Tuning a minibinder against an Actinomycetota thiamine-binding protein domain

The target was a thiamine-binding protein domain-containing protein from Actinomycetota, possibly just one domain of it. All structures and binding effects described here are model predictions, and experiments might show something different.

Target sequence: MADITIEFTIEPFTDGAPGAHVTRAIEAVEALGISVEIGPFGSTVRVDETRAGEVLSALTTAAYANGATHVTIDTEKSASA

Starting design, a 67-residue minibinder: SRYIEAYERLSSRRQELVKDIAEEVIERVEEEGELSAEVMDEFSERFRRARIASASAVRMFVLELLQ

Here is the predicted structure of the unmutated complex.
């Protein structure tokens, strides 16, 4: 059950195709078997709370290893039914 | 409307940030009668400082709002 929404942006922002800091971060998260929804206002991941930490670690590590200067992350737990 | 739909999928917190800026853009265009390069530069910088989007994404979103 995916309880945690993670929204993130990775700077520098680029016009056109995303840079390596963005593509490598997304690839690192997807290597965990977790789908990334890519959008013009950032990217979104929905995961179970037991996996949220590994997502944050993967995206942050890959972003800064590949030229990111700033990573903004918002996490939120949705209400259970 | 790709960019409006993307805005609608944002969390409430990020929607509020984008909405505040978007309302101001619309007001400026209504007052000035056009969307000038100066207004676009101003609002693109505000989106960047809020860490929301690239200049290209802001431009496309603004154009969708005005149609």
């Amino acid at each position: 059950m995916a309880d945690i929404t993670i929204e993130f942006t990775i700077e520098p922002f680029t016009d056109g195709a995303p840079g390596a800091h963005v593509t490598r971060a997304i690839e690192a998260v997807e290597a965990l078997g977790i789908s990334v929804e890519i959008g013009p206002f950032g990217s979104t991941v929905r995961v179970d709370e037991t996996r949220a930490g590994e997502v944050l670690s993967a995206l942050t590590t890959a972003a800064y290893a590949n030229g990111a200067t700033h990573v903004t992350i918002d996490t939120e737990k949705s209400a259970s039914a | 409307s790709r960019y409006i739909e993307a805005y609608e999928r944002l969390s409430s917190r990020r929607q509020e940030l984008v909405k505040d800026i978007a309302e101001e853009v619309i007001e400026r265009v209504e007052e000035e009668g056009e969307l000038s390069a100066e207004v676009m530069d101003e609002f693109s910088e505000r989106f960047r400082r809020a860490r929301i989007a690239s200049a290209s994404a802001v431009r496309m979103f603004v154009l969708e709002l005005l149609q």

The starting design had four helices and sat around a target loop bearing P40 and F41. Binder residues A6, L10, I52, A53 and F61 lay against the ring of F41, while Y3, A6 and A57 covered P40. At another target loop, binder R48 and S54 touched F13, and binder S56 made a backbone hydrogen bond to D15.

Polar contacts flanked these patches. Binder R9 and R13 formed salt bridges with target E37 and D74, respectively. Binder S11 hydrogen-bonded to target E7, which binder R14 also touched, and binder R51 reached T9, E11 and H70 on the target's strands. Each candidate was made from, and compared with, the working design, meaning the best design up to that point.

1. A6V and A53I enlarged two binder alanines: A6 in helix 1, which touched target P40 and F41, and loop residue A53, which touched F41. Computed binding went down sharply, and the starting design was retained. No reliable bound arrangement emerged. The branched side chains may have crowded F41, though either mutation could have been responsible.

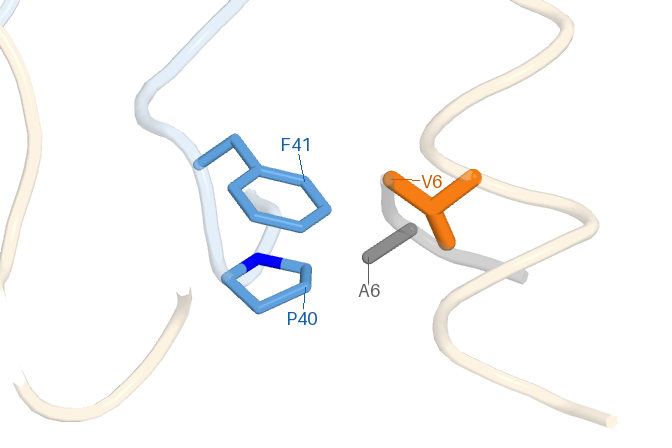
A6V beside target P40 and F41, with the old side chain in gray, the new one in orange and target residues in blue. These views use one predicted model apiece and draw its polar contacts as dashes; the text goes by what most predictions agree on, which may be fewer bonds.

2. S11R replaced a binder loop serine that hydrogen-bonded to target E7 through both backbone and side chain. The mutation was predicted to be strongly deleterious and was dropped. The binder could not be placed with confidence. Although arginine can pair with glutamate, it probably could not reproduce the short-range geometry of serine's hydroxyl.

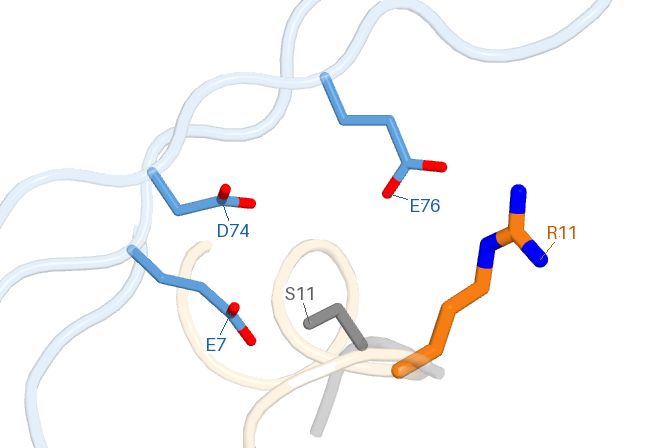
S11R, laid onto the earlier design's pose, with target E7, D74 and E76.

3. L10F changed a binder loop residue resting on target F41, and R51V removed the arginine that formed a salt bridge with target E11 and hydrogen bonds with T9 and H70. The modelled interaction got much weaker, so neither was kept. The bound geometry was uncertain, leaving crowding at F41 and lost polar contacts as possible causes.

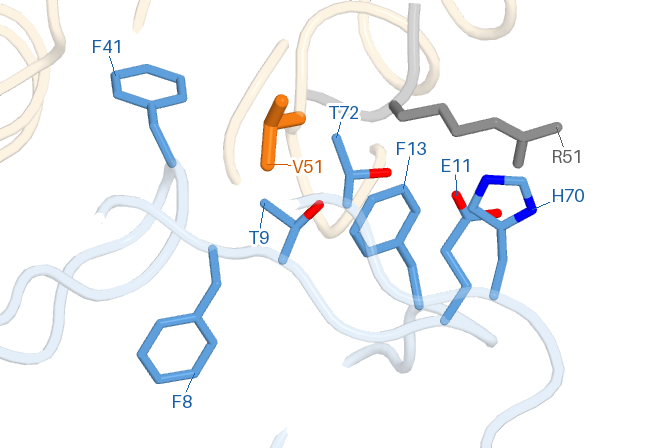
R51V, laid onto the earlier design's pose, near target T9, E11, H70 and T72.

4. V18I lengthened a residue in binder helix 2 that had no steady target contact. Predicted binding was improved, and this candidate became the working design. I18 now reached target F41, while binder I52 lost its packing there. The added carbon probably bridged a small gap to the ring while preserving valine's branched, nonpolar character.

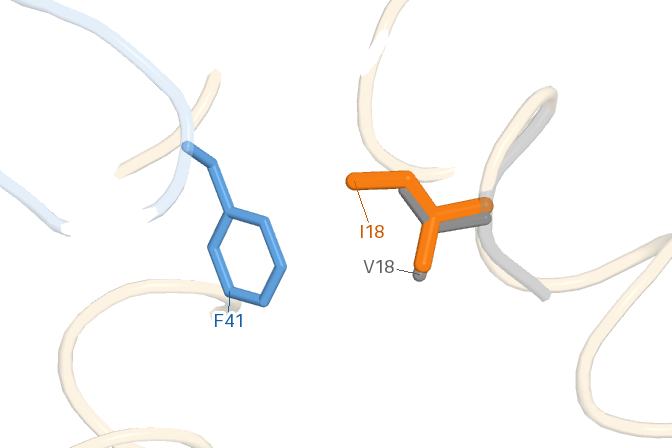
V18I shown with target F41.

5. R14V and R51Y replaced two binder arginines. In the working design, R14 lay against target E7 and hydrogen-bonded to the backbone of F41, while R51 touched H70 and paired with E11. Predicted binding was greatly reduced, and both arginines stayed. No dependable complex was obtained. Losing both sets of polar contacts may have been costly, but the effects could not be separated.

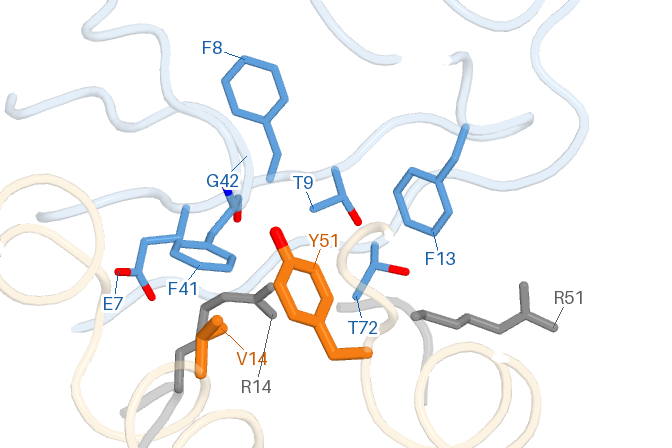
R51Y and R14V, laid onto the earlier design's pose, near target E7, T9, F13, F41 and T72.

6. S54P put proline at a binder loop position that only grazed target F13, T14 and D15. It was predicted to be neutral and was not adopted. P54 settled against F13, and binder A57 gained contact with target F41, so additional packing did not by itself guarantee a predicted gain.

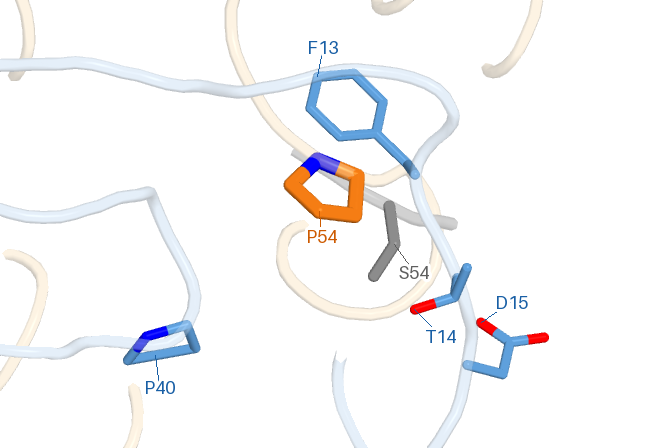
S54P with target F13, T14, D15 and P40.

7. R51K kept the positive charge of the binder residue that touched target H70 and formed a salt bridge with E11. Computed binding stayed about level, and the working design kept arginine. K51 lay against target T72 instead, and binder A57 picked up F41. The salt bridge thus seemed dispensable, at least with another polar residue in place.

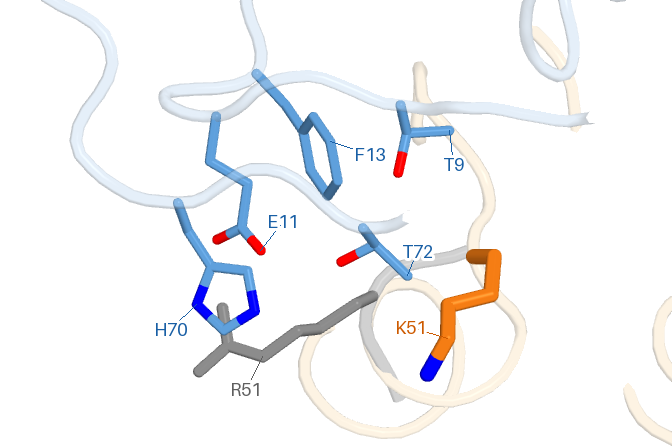
R51K among target T9, E11, F13, H70 and T72.

8. D41E and R49Q altered two residues of binder helix 3, neither in steady contact with the target. Predicted binding was essentially unchanged, and the pair was set aside. The new side chains also made no lasting contact, which probably explained the result, although binder S54 gained packing against target F13.

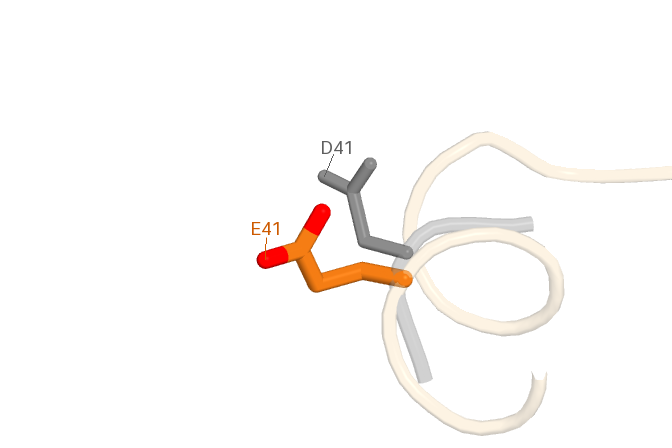
Binder mutation D41E, with no target residue near enough to be drawn.

9. I52T introduced a smaller, more polar residue where the binder loop brushed target T9, F13 and F41. The modelled interaction was about as strong as before, and I52 remained. T52 still skimmed T9 and F41. Binder S54 and A57 gained packing, while R51 lost its packing against target E11. Isoleucine's bulk apparently contributed little here.

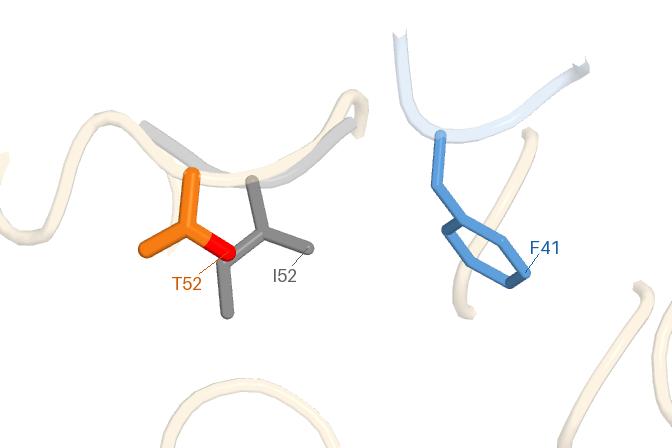
I52T shown with target F41.

10. R14H exchanged the binder arginine that lay against target E7 and hydrogen-bonded to the F41 backbone. The change was predicted to be neutral and was not carried forward. H14 kept the E7 contact without the hydrogen bond, and binder S54 gained contact with target F13. That hydrogen bond therefore appeared to be optional.

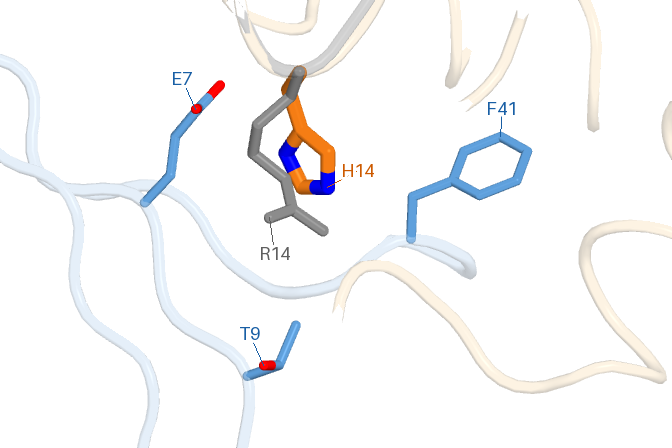
R14H with target E7, T9 and F41.

11. R14F placed a nonpolar ring at the same binder position, where arginine met target E7 and the F41 backbone. Computed binding fell steeply, and the candidate was discarded. Its placement on the target was unreliable. Since histidine had been tolerated, the site beside acidic E7 probably suited a polar side chain better than a purely hydrophobic one.

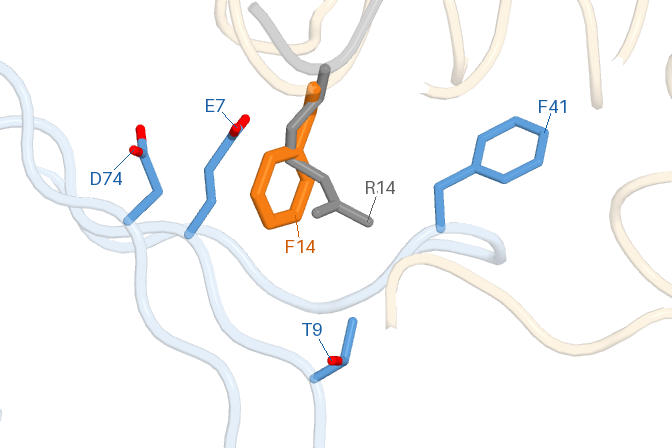
R14F with target E7, T9, F41 and D74.

12. R51M substituted a long, uncharged side chain for the binder arginine that engaged target E11 and H70. Predicted binding was reduced, so the working design stood. No trustworthy contacts could be assigned. Methionine resembles the tolerated lysine in shape, suggesting that this polar patch of the target favored a group able to donate hydrogen bonds.

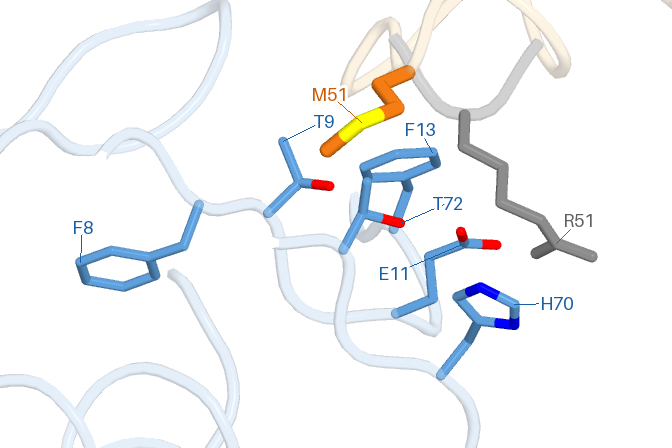
R51M, laid onto the earlier design's pose, near target T9, E11, H70 and T72.

13. A57Y and F61I changed binder helix 4, where A57 touched target P40 and F61 touched F41. Together they were predicted to be highly deleterious, and neither was retained. The binder had no well-defined position. Tyrosine may have been too large beside P40, or isoleucine a poor substitute for aromatic packing against F41.

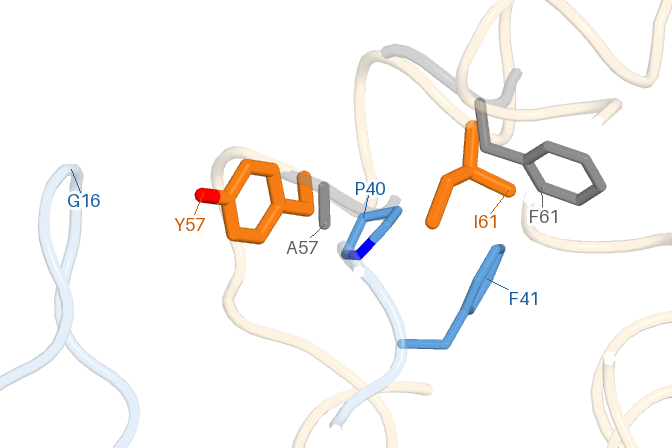
A57Y and F61I with target G16, P40 and F41.

14. S54I and S56H replaced two binder serines, the first lightly touching target F13, T14 and D15, the second hydrogen-bonding to D15. The modelled interaction got weaker, and both serines stayed. I54 rested on F13 and binder A57 gained F41, but H56 made no steady contact and binder R51 lost packing against E11. Losing the D15 bond may have outweighed the new packing, although neither mutation was tested alone.

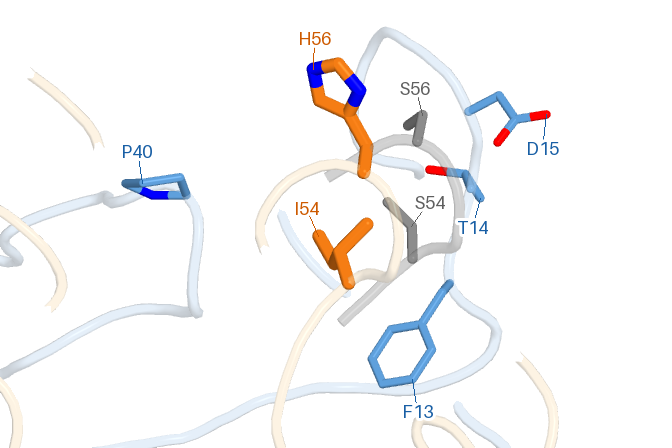
S54I and S56H with target F13, T14, D15 and P40.

15. I52L and A53G altered neighboring binder loop residues: I52 grazed target T9, F13 and F41, and A53 lay against F41. Computed binding went up, and both mutations entered the working design. The new residues touched the target only lightly, but binder F47 and A57 now pressed against F41, and binder R14 formed a salt bridge with target E7. The altered loop may have let the surrounding helices seat better, an effect assignable only to the pair.

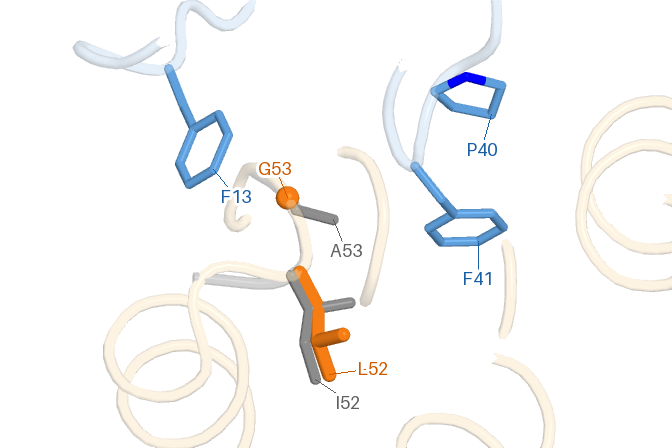
I52L and A53G with target F13, P40 and F41.

16. S56P changed the residue in binder helix 4 that touched target D15 and made a backbone hydrogen bond to it. Predicted binding was reduced, and serine was kept. P56 still touched D15, but the backbone bond vanished, as did a hydrogen bond from binder S54 to D15. Proline has no backbone NH to donate, which likely accounted for the loss.

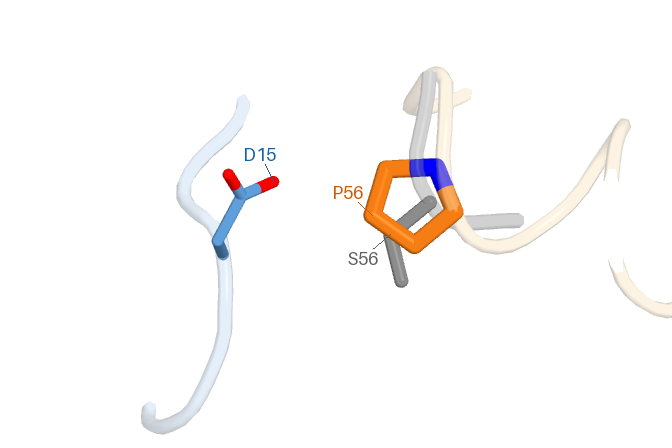
S56P shown with target D15.

17. R51S shortened the binder residue that now lay against target E11, H70 and T72, with a salt bridge to E11 and a hydrogen bond to H70. The mutation was predicted to be beneficial and joined the working design. S51 hydrogen-bonded to E11 and touched T72. Binder R48 gained contact with target F13, while R14 lost its salt bridge to E7. Alongside the lysine and methionine results, this suggested that polarity mattered more here than length or charge.

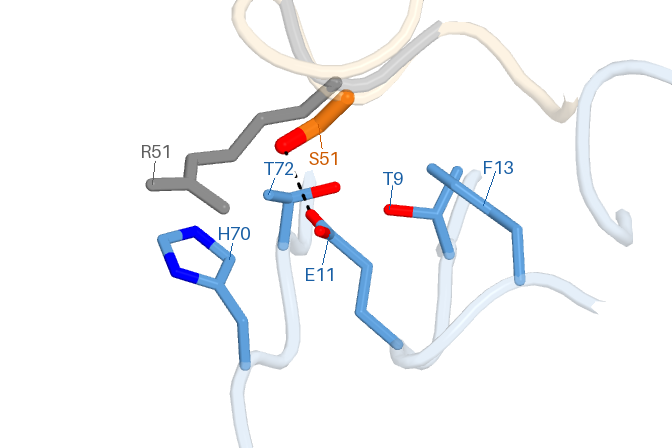
R51S among target T9, E11, F13, H70 and T72.

18. V25M changed a residue in binder helix 2 with no steady target contact, and S56N replaced the serine that touched target D15 and bonded to it through the backbone. The modelled interaction got much stronger, and both were adopted. M25 made no steady contact, and N56 kept the same interactions with D15. The contacts did not explain the gain or reveal which mutation supplied it.

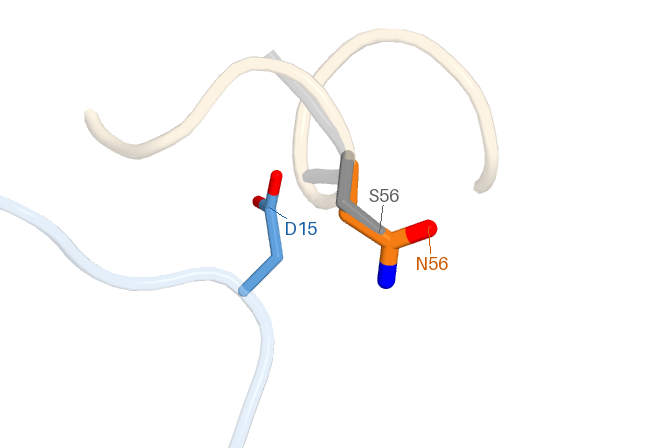
S56N shown with target D15.

That last candidate was the best overall, carrying V18I, V25M, R51S, I52L, A53G and S56N. Its predicted binding was far better than that of the starting design, and its interface was modelled with confidence.

Final design: SRYIEAYERLSSRRQELIKDIAEEMIERVEEEGELSAEVMDEFSERFRRASLGSANAVRMFVLELLQ

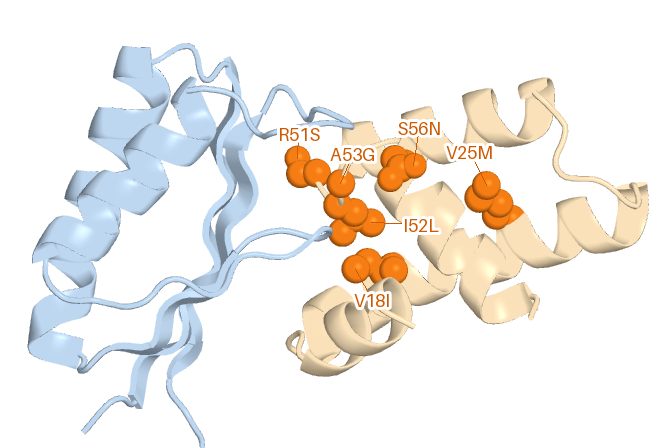
The whole final complex, with the target in pale blue, the binder in pale orange and side chains that differ from the start as orange spheres.

Against this target, the predictions favored a close nonpolar enclosure of P40 and F41, supplied by binder Y3, A6, L10, I18, F47, A57 and F61. Extending position 18 to isoleucine helped, as did leucine and glycine together at 52 and 53. Enlarging the alanines at 6, 53 or 57 looked risky, although that evidence came only from paired mutations.

Around this center, the predictions favored polar partners for the target's acidic residues. Binder R9 and R13 paired with E37 and D74 and were never varied. Target E7 was better served by serine than arginine at binder position 11, and by arginine or histidine than phenylalanine at 14. Target E11 was best matched by a small serine at 51, where lysine was tolerated and methionine was unfavorable. Target D15 suited serine or asparagine at 56, both able to hydrogen-bond to it through the backbone, with asparagine doing best in combination with M25. The changes to avoid, according to the predictions, were hydrophobic side chains facing E7 or E11 and substitutions that broke the hydrogen bonds to D15.